# Side-chain swaps in a minibinder against a bacterial DUF1643 protein

The starting design was an 87-residue minibinder that laid its β-sheet across loops and helices of a bacterial DUF1643 domain-containing protein. All structures and binding outcomes described here were computed, not measured.

Target sequence: MPKAKKATAALGSPAPLPLGPVDPLVRERTRFSPDRTHRFTLFRHWGDVEDYACGISMNPSGATEEDGDQTVDGMCDRARNYWGVGAYYQLNVMSIRGTYSDELGSAQTLSLPENDKWIREIAPKARFVVVSWGRTGHMSGRGTEVEKILREVCDPEKVFCFAKNKDGSPTHPLYISRNAPLIPFFS

Starting binder: MNVEPASSVNEFLERIADAYRAKGYSLEIEIDPDSDDRDVSAVAVVKLTLRLADGEGELSGTALHELQRDDDGQWRIVSGVALADEQ

Here is the predicted structure of the unmutated complex.
Amino acid sequence: MPKAKKATAALGSPAPLPLGPVDPLVRERTRFSPDRTHRFTLFRHWGDVEDYACGISMNPSGATEEDGDQTVDGMCDRARNYWGVGAYYQLNVMSIRGTYSDELGSAQTLSLPENDKWIREIAPKARFVVVSWGRTGHMSGRGTEVEKILREVCDPEKVFCFAKNKDGSPTHPLYISRNAPLIPFFS
Amino acid sequence: MNVEPASSVNEFLERIADAYRAKGYSLEIEIDPDSDDRDVSAVAVVKLTLRLADGEGELSGTALHELQRDDDGQWRIVSGVALADEQ
Repeated sequence: MPKAKKATAALGSPAPLPLGPVDPLVRERTRFSPDRTHRFTLFRHWGDVEDYACGISMNPSGATEEDGDQTVDGMCDRARNYWGVGAYYQLNVMSIRGTYSDELGSAQTLSLPENDKWIREIAPKARFVVVSWGRTGHMSGRGTEVEKILREVCDPEKVFCFAKNKDGSPTHPLYISRNAPLIPFFS
Repeated sequence: MNVEPASSVNEFLERIADAYRAKGYSLEIEIDPDSDDRDVSAVAVVKLTLRLADGEGELSGTALHELQRDDDGQWRIVSGVALADEQ
């Protein structure tokens, strides 16, 4: 089980920190749809780029190759300072970016098929996977579909969450303490 | 969506509803009855209807908003998605 370090928890986390000049590997491994309305993967590193944790949340927020957001920055802080991996991939159960997600209208497709392809490529090579898509991920049906993928491609003992809701879904990380320990997701 | 936090989940639901009304939606909103509402988390279920301009008909669907109560006792949206009805 990955260990958590002592927390440097930050209520009201600061604005996402931009990267300096875009690192070529961050650019290469961060993947959007051509029109950028979907994000499939986001990559960050500070150490060994092959030793990474993989997070799977509900859907992307504002982070890009150049910009962070509160959720991604918090997960990277945990990965770097508490879990001790050299890199981090952020994936999601739905690929639609949050700007397009909470209204009816032009965003008809919530997740493109490429999203599942990247989960299958990235999750099994991670040191471990942290799932956190919330009850809404479960209620949408996408959580169940991604659980099926993870059982197919990962050792189930490598899949963790911060906590489980009563319906079995993994809690969303935004307002969870940085030092919260990880628990097994698959019983 | 940007909704001011509230210490009461019911007040927070009304703020979500008002934000959708300001965007032109008609709606019904409730806490998902299967939520474990132990003062820490909930799901808002919002049935939405939007009449299109120029009499082009309407859109309908359901928005799901994951809500969490932070350490200061304030309810906030942590994720959300709108699921359009199929026709």

On the binder's third strand, Glu66 hydrogen-bonded to target Arg135 and Thr136, while binder Val43 and Leu64 covered the same helix. The fourth strand ran from target Tyr175 past Met58 to Ser101. Binder Tyr20, Lys23 and Tyr25 met the target loop spanning Asp102 to Leu104.

Each variant was made from, and compared with, the working design, meaning the best one found so far.

## L64I + V81D

Binder Leu64 lay against target Thr136 and Met139, and binder Val81 against target Met58, Met94 and Leu110. With both swapped, predicted binding was greatly reduced, and the starting design was kept.

No reliable bound arrangement emerged. Burying a charged aspartate among three hydrophobic side chains is the likeliest cause, although the branched Ile64 may have contributed.

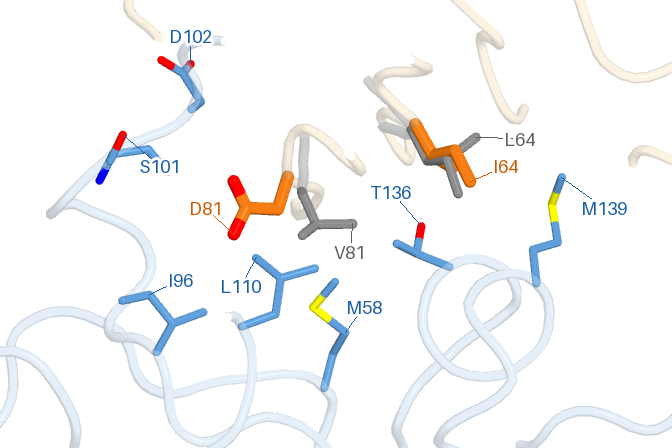
V81D and L64I, with old side chains in gray, new ones in orange, and target residues including Met58, Leu110, Thr136 and Met139 in blue. Throughout, dashed lines are the polar contacts of just the one model drawn; the description keeps to bonds found in a majority of the models.

## Y25F + L64H

Binder Tyr25, in a loop, touched and hydrogen-bonded to target Glu103 and Leu104, while binder Leu64 covered target Thr136 and Met139. This variant ranked far lower and was dropped.

Lacking the hydroxyl, Phe25 kept only nonpolar contact with Leu104, and His64 reached only Met139. Binder Tyr20 and Lys23 also lost bonds to the target loop. Either the missing hydroxyl or the more polar residue at 64 could be responsible.

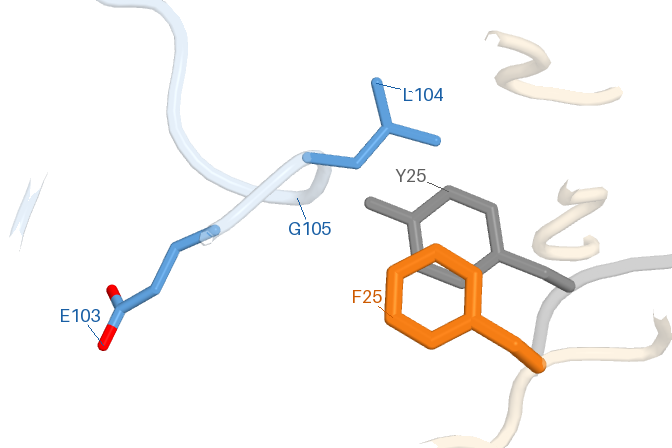
Y25F beside target Glu103, Leu104 and Gly105.

## S35D + S60T

The binder's loop residue Ser35 hydrogen-bonded to target Arg135, and its third-strand Ser60 grazed target Leu104. Predicted binding improved, and both swaps entered the working design.

Asp35 formed a salt bridge with Arg135, though binder Asp34 lost its backbone hydrogen bond to that residue. Thr60 remained marginal. Charge pairing is a plausible explanation, but neither swap was tested alone.

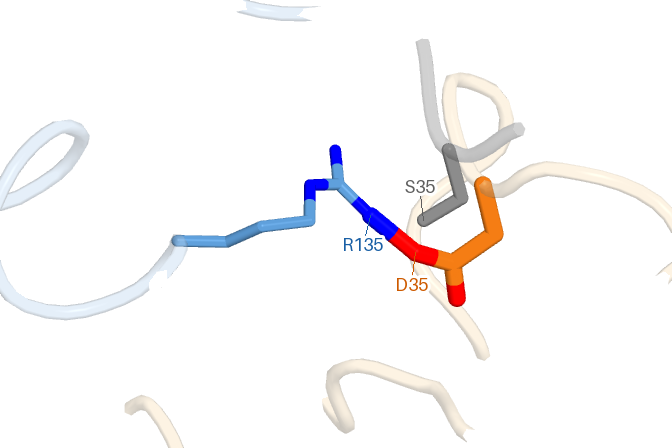
S35D with target Arg135.

## Q68M

In the new working design, binder Gln68 on the third strand only brushed target His172 and Leu174. With methionine there, the modelled interaction got stronger, and the swap was carried forward.

Met68 settled against target Tyr175, suggesting that a flexible nonpolar chain suits this aromatic ring better than an amide does. Contacts around target Asp102 and Glu103 also rearranged.

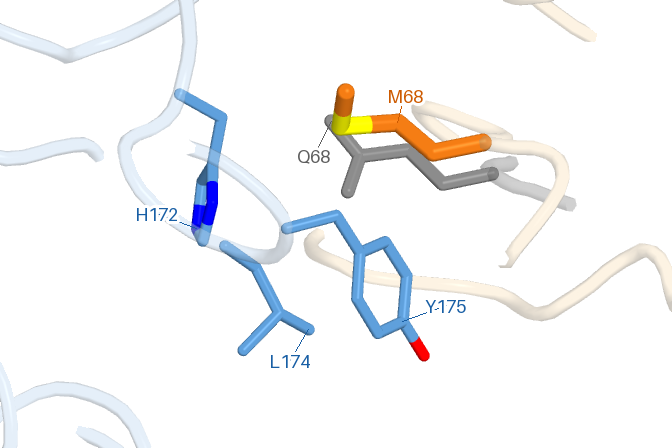
Q68M near target His172, Leu174 and Tyr175.

## A84L

Binder Ala84, on the fourth strand, touched target Leu104 and Gly105 and shared a backbone hydrogen bond with the latter. Leucine left predicted binding essentially unchanged and was not adopted.

Leu84 stayed against Leu104 but lost Gly105, so its extra nonpolar surface may merely have offset the lost bond.

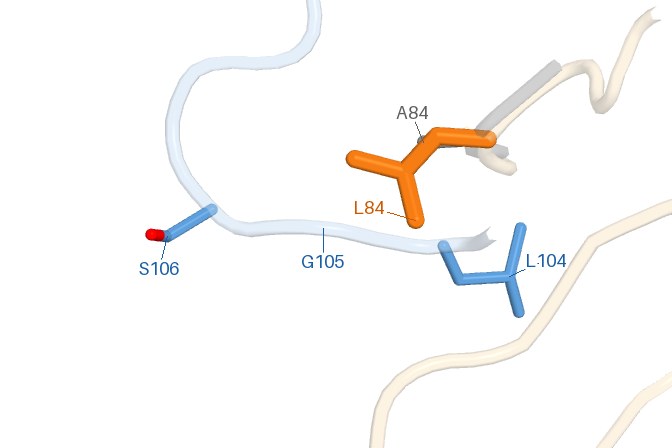
A84L alongside target Leu104, Gly105 and Ser106.

## G80H

Binder Gly80, also on the fourth strand, hydrogen-bonded through its backbone to target Ser101. The histidine variant ranked about level, so glycine stayed.

His80 kept that bond, added another to Ser101 and reached target Gly98 and Asp102. However, binder Ala82 lost its hold on target Leu104 and Gly105, which may have cancelled the gain.

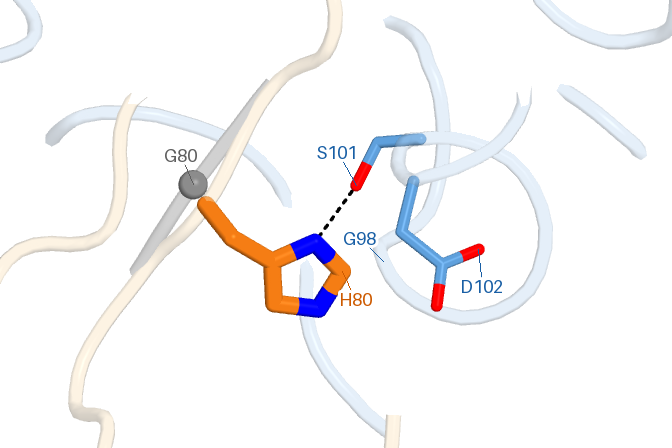
G80H among target Gly98, Ser101 and Asp102.

## M1N + D34G

In the binder's loops, Met1 rested on target Asp102 and Asp34 scarcely reached target Arg135. Together these swaps are expected neither to help nor to hurt, and they were set aside.

Both new residues made only glancing contact, and binder Asp35 lost its salt bridge to Arg135. These loop contacts therefore seemed dispensable.

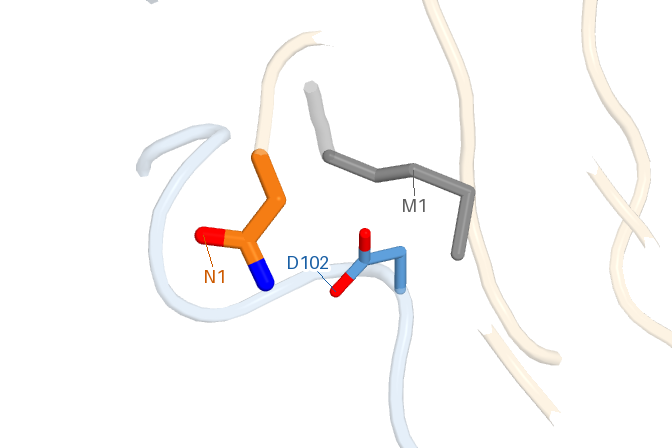
M1N next to target Asp102.

## A82L

On the fourth strand, binder Ala82 made backbone hydrogen bonds with target Ser101 and Gly105 and touched Asp102 and Leu104. The modelled interaction was about as strong with leucine, and alanine remained.

Leu82 spread across target Asp102, Glu103 and Leu104 but lost both backbone bonds, apparently an even trade.

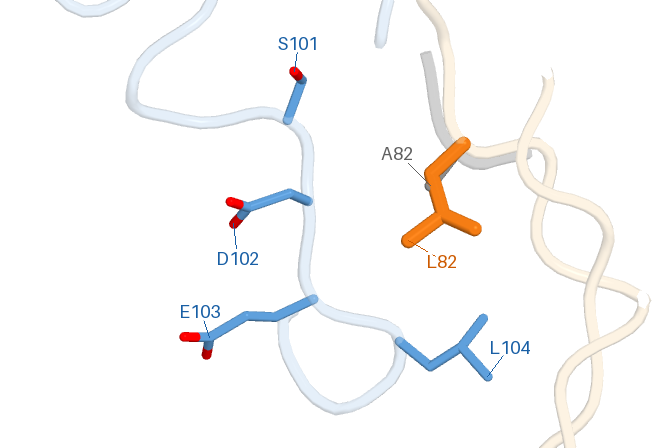
A82L facing target Ser101 through Leu104.

## M1L + A82V

Binder Met1 contacted target Asp102, while binder Ala82 lay along the target stretch from Ser101 to Gly105. Predicted binding held steady, and neither swap was kept.

Leu1 hydrogen-bonded to Asp102 through its backbone. Val82 retained the bond to Ser101 but not that to Gly105. Position 82 seemed to tolerate larger aliphatic groups without profiting from them.

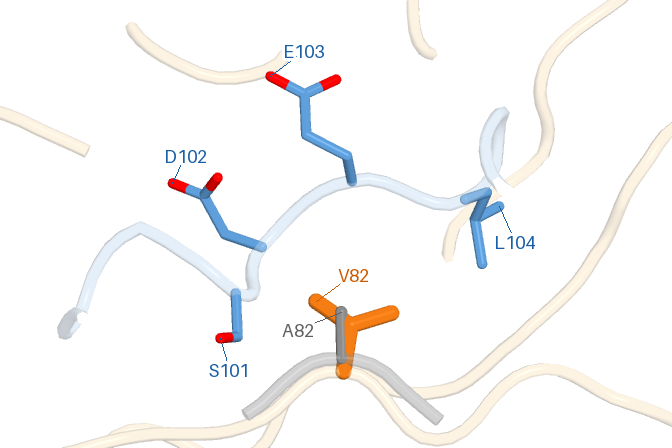
A82V with target Ser101, Asp102, Glu103 and Leu104.

## R76M

Binder Arg76, on the fourth strand, hydrogen-bonded to target Tyr175. The methionine variant ranked alongside the working design and did not replace it.

Met76 hardly reached the tyrosine. The lost bond was probably worth little, as is common where water can substitute.

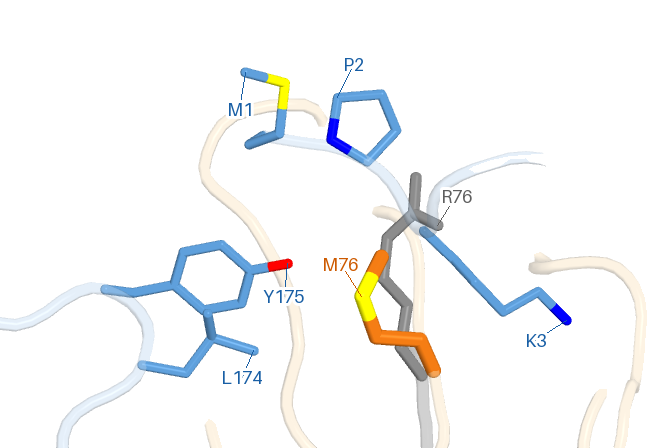
R76M with target Leu174, Tyr175 and the target's N-terminal residues.

## L59Y

Binder Leu59, on the third strand, leaned against target Leu104. Tyrosine made no appreciable difference to predicted binding, so leucine was retained.

Tyr59 met the same partner, suggesting that either side chain supplied enough nonpolar surface.

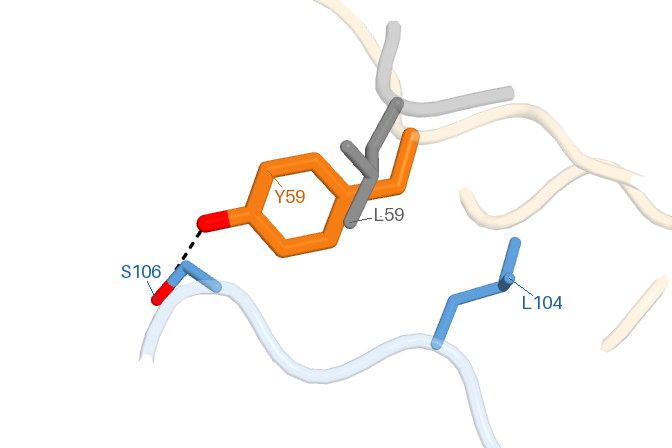
L59Y near target Leu104 and Ser106.

## L59Y + A84L

Binder Leu59 and Ala84 both touched target Leu104, with Ala84 also bonded to target Gly105. Combining their swaps left predicted binding unchanged, and the working design stood.

Tyr59 now reached Gly105 as well as Leu104, while Leu84 again lacked the backbone bond. Two individually neutral swaps showed no sign of cooperating.

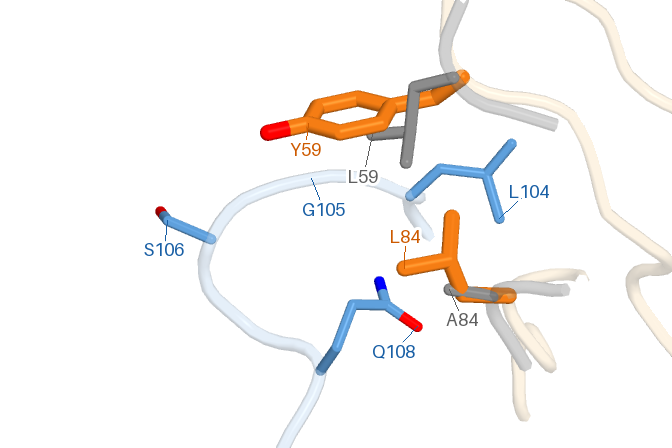
A84L and L59Y around target Leu104, Gly105, Ser106 and Gln108.

## V43D + T60F

Binder Val43, on the second strand, sat against target Arg135, Thr136 and Met139, whereas binder Thr60 skimmed target Leu104. The modelled interaction got much weaker, and the pair was discarded.

Asp43 had no lasting target contact. Phe60 gained Leu104, but binder Leu48 and Leu59 lost it. A carboxylate probably suits the surface near Met139 poorly, even with Arg135 nearby, although displacement by the bulky phenylalanine could also have mattered.

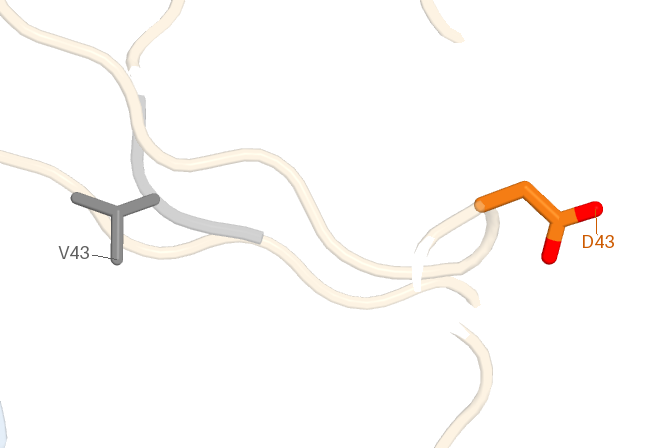
V43D, with the old binder overlaid on the new pose and no target residue close enough to draw.

## E66Y

Binder Glu66 nestled against target Gly134, hydrogen-bonding to the backbones of Arg135 and Thr136 and to the Thr136 side chain. Tyrosine here is expected to hurt binding and was not kept.

Tyr66 only grazed target Thr136 and His172. A carboxylate can accept several hydrogen bonds from backbone amides at the start of a helix, a role the phenol ring presumably could not fill.

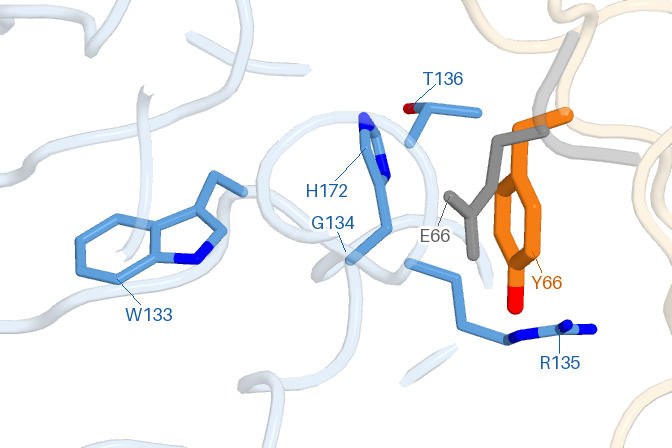
E66Y beside target Gly134, Arg135, Thr136 and His172.

## M1D + S79R

Binder Met1 touched target Asp102. Binder Ser79, on the fourth strand, fitted against target Met58 and hydrogen-bonded to Thr136. Predicted binding fell sharply, and both swaps were rejected.

Asp1 placed a negative charge near Asp102. Arg79 turned to target His172, and binder Glu66 lost part of its grip on the target helix. Charge repulsion and crowding at a small site are both plausible causes, and this variant cannot separate them.

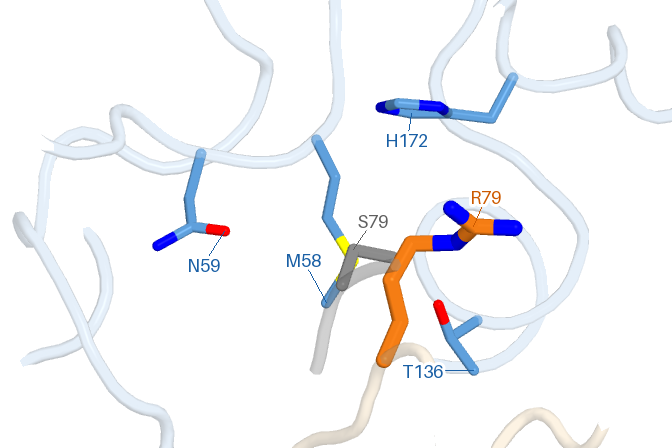
S79R among target Met58, Asn59, Thr136 and His172.

## R38E + G80S

Binder Arg38, in a loop, had no consistent target partner, and binder Gly80 offered only its backbone bond to target Ser101. This variant ranked higher and became the working design.

Ser80 preserved that bond and added contact with target Asp102, while Glu38 stayed off the interface. Binder Met1 and Tyr20 regained hydrogen bonds to Asp102, and binder Asp35 lost its salt bridge. Serine may fit more easily than histidine, which also reached Asp102 without benefit. The charge reversal could instead have acted at a distance, and the contacts do not settle the matter.

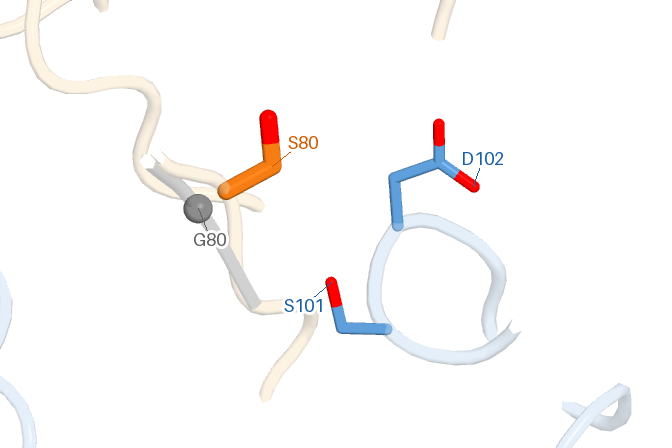
G80S next to target Ser101 and Asp102.

## R76Q

Binder Arg76 now lay against target Tyr175. With glutamine, predicted binding was about the same, so arginine stayed.

Gln76 maintained the tyrosine contact, consistent with a permissive position. Binder Ser80 lost its contact with target Asp102 at no evident cost, which cautions against crediting that contact for the preceding gain.

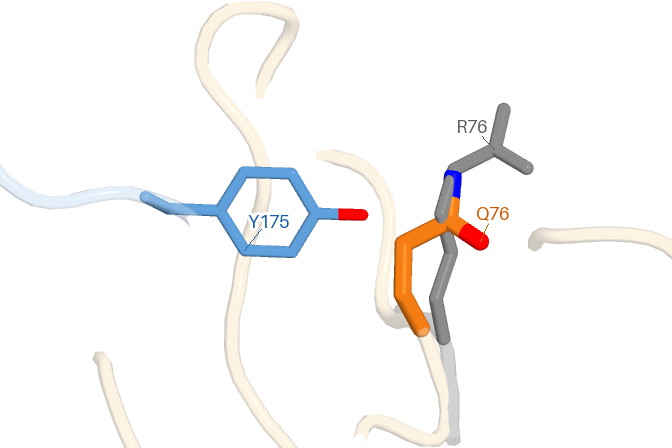
R76Q with target Tyr175.

## The final design

The best design overall carried S35D + R38E + S60T + Q68M + G80S. It ranked far higher than the start, and its interface was predicted with confidence.

Final binder: MNVEPASSVNEFLERIADAYRAKGYSLEIEIDPDDDDEDVSAVAVVKLTLRLADGEGELTGTALHELMRDDDGQWRIVSSVALADEQ

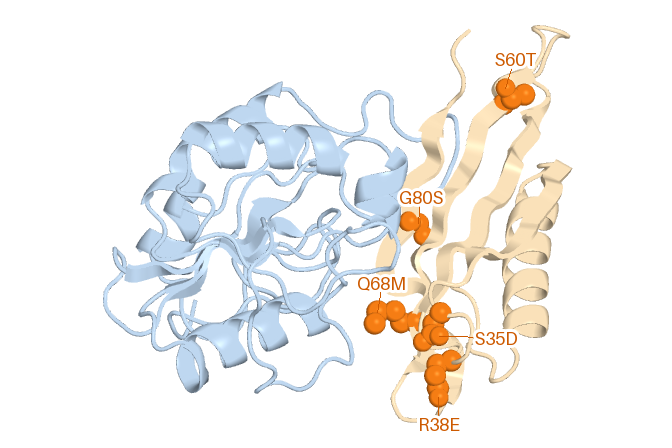
The whole final complex, with the target pale blue, the binder pale orange and side chains that differ from the start as orange spheres.

## What this target wants from a binder

The predictions favor a sheet that combines nonpolar contact with well-placed hydrogen bonds. Single swaps give the clearest evidence: glutamate at binder position 66 to engage target Arg135 and Thr136, and methionine at 68 to meet target Tyr175.

Paired swaps suggest, less certainly, keeping aliphatic residues at binder positions 43 and 64 over target Met139, and at 81 against target Met58, Met94 and Leu110. They also favor binder Tyr25 beside target Glu103, and small serines at binder positions 79 and 80. An acidic binder loop near target Arg135 appears suitable, although in the final model binder Asp32 and Asp34 made the salt bridges rather than Asp35.

Binder positions 59, 76, 82 and 84 accepted the alternatives tried without predicted gain. The models argue against an aromatic ring at binder position 66 and, from paired swaps only, against aspartate at 43 or 81, a long charged chain at 79, or an acid facing target Asp102.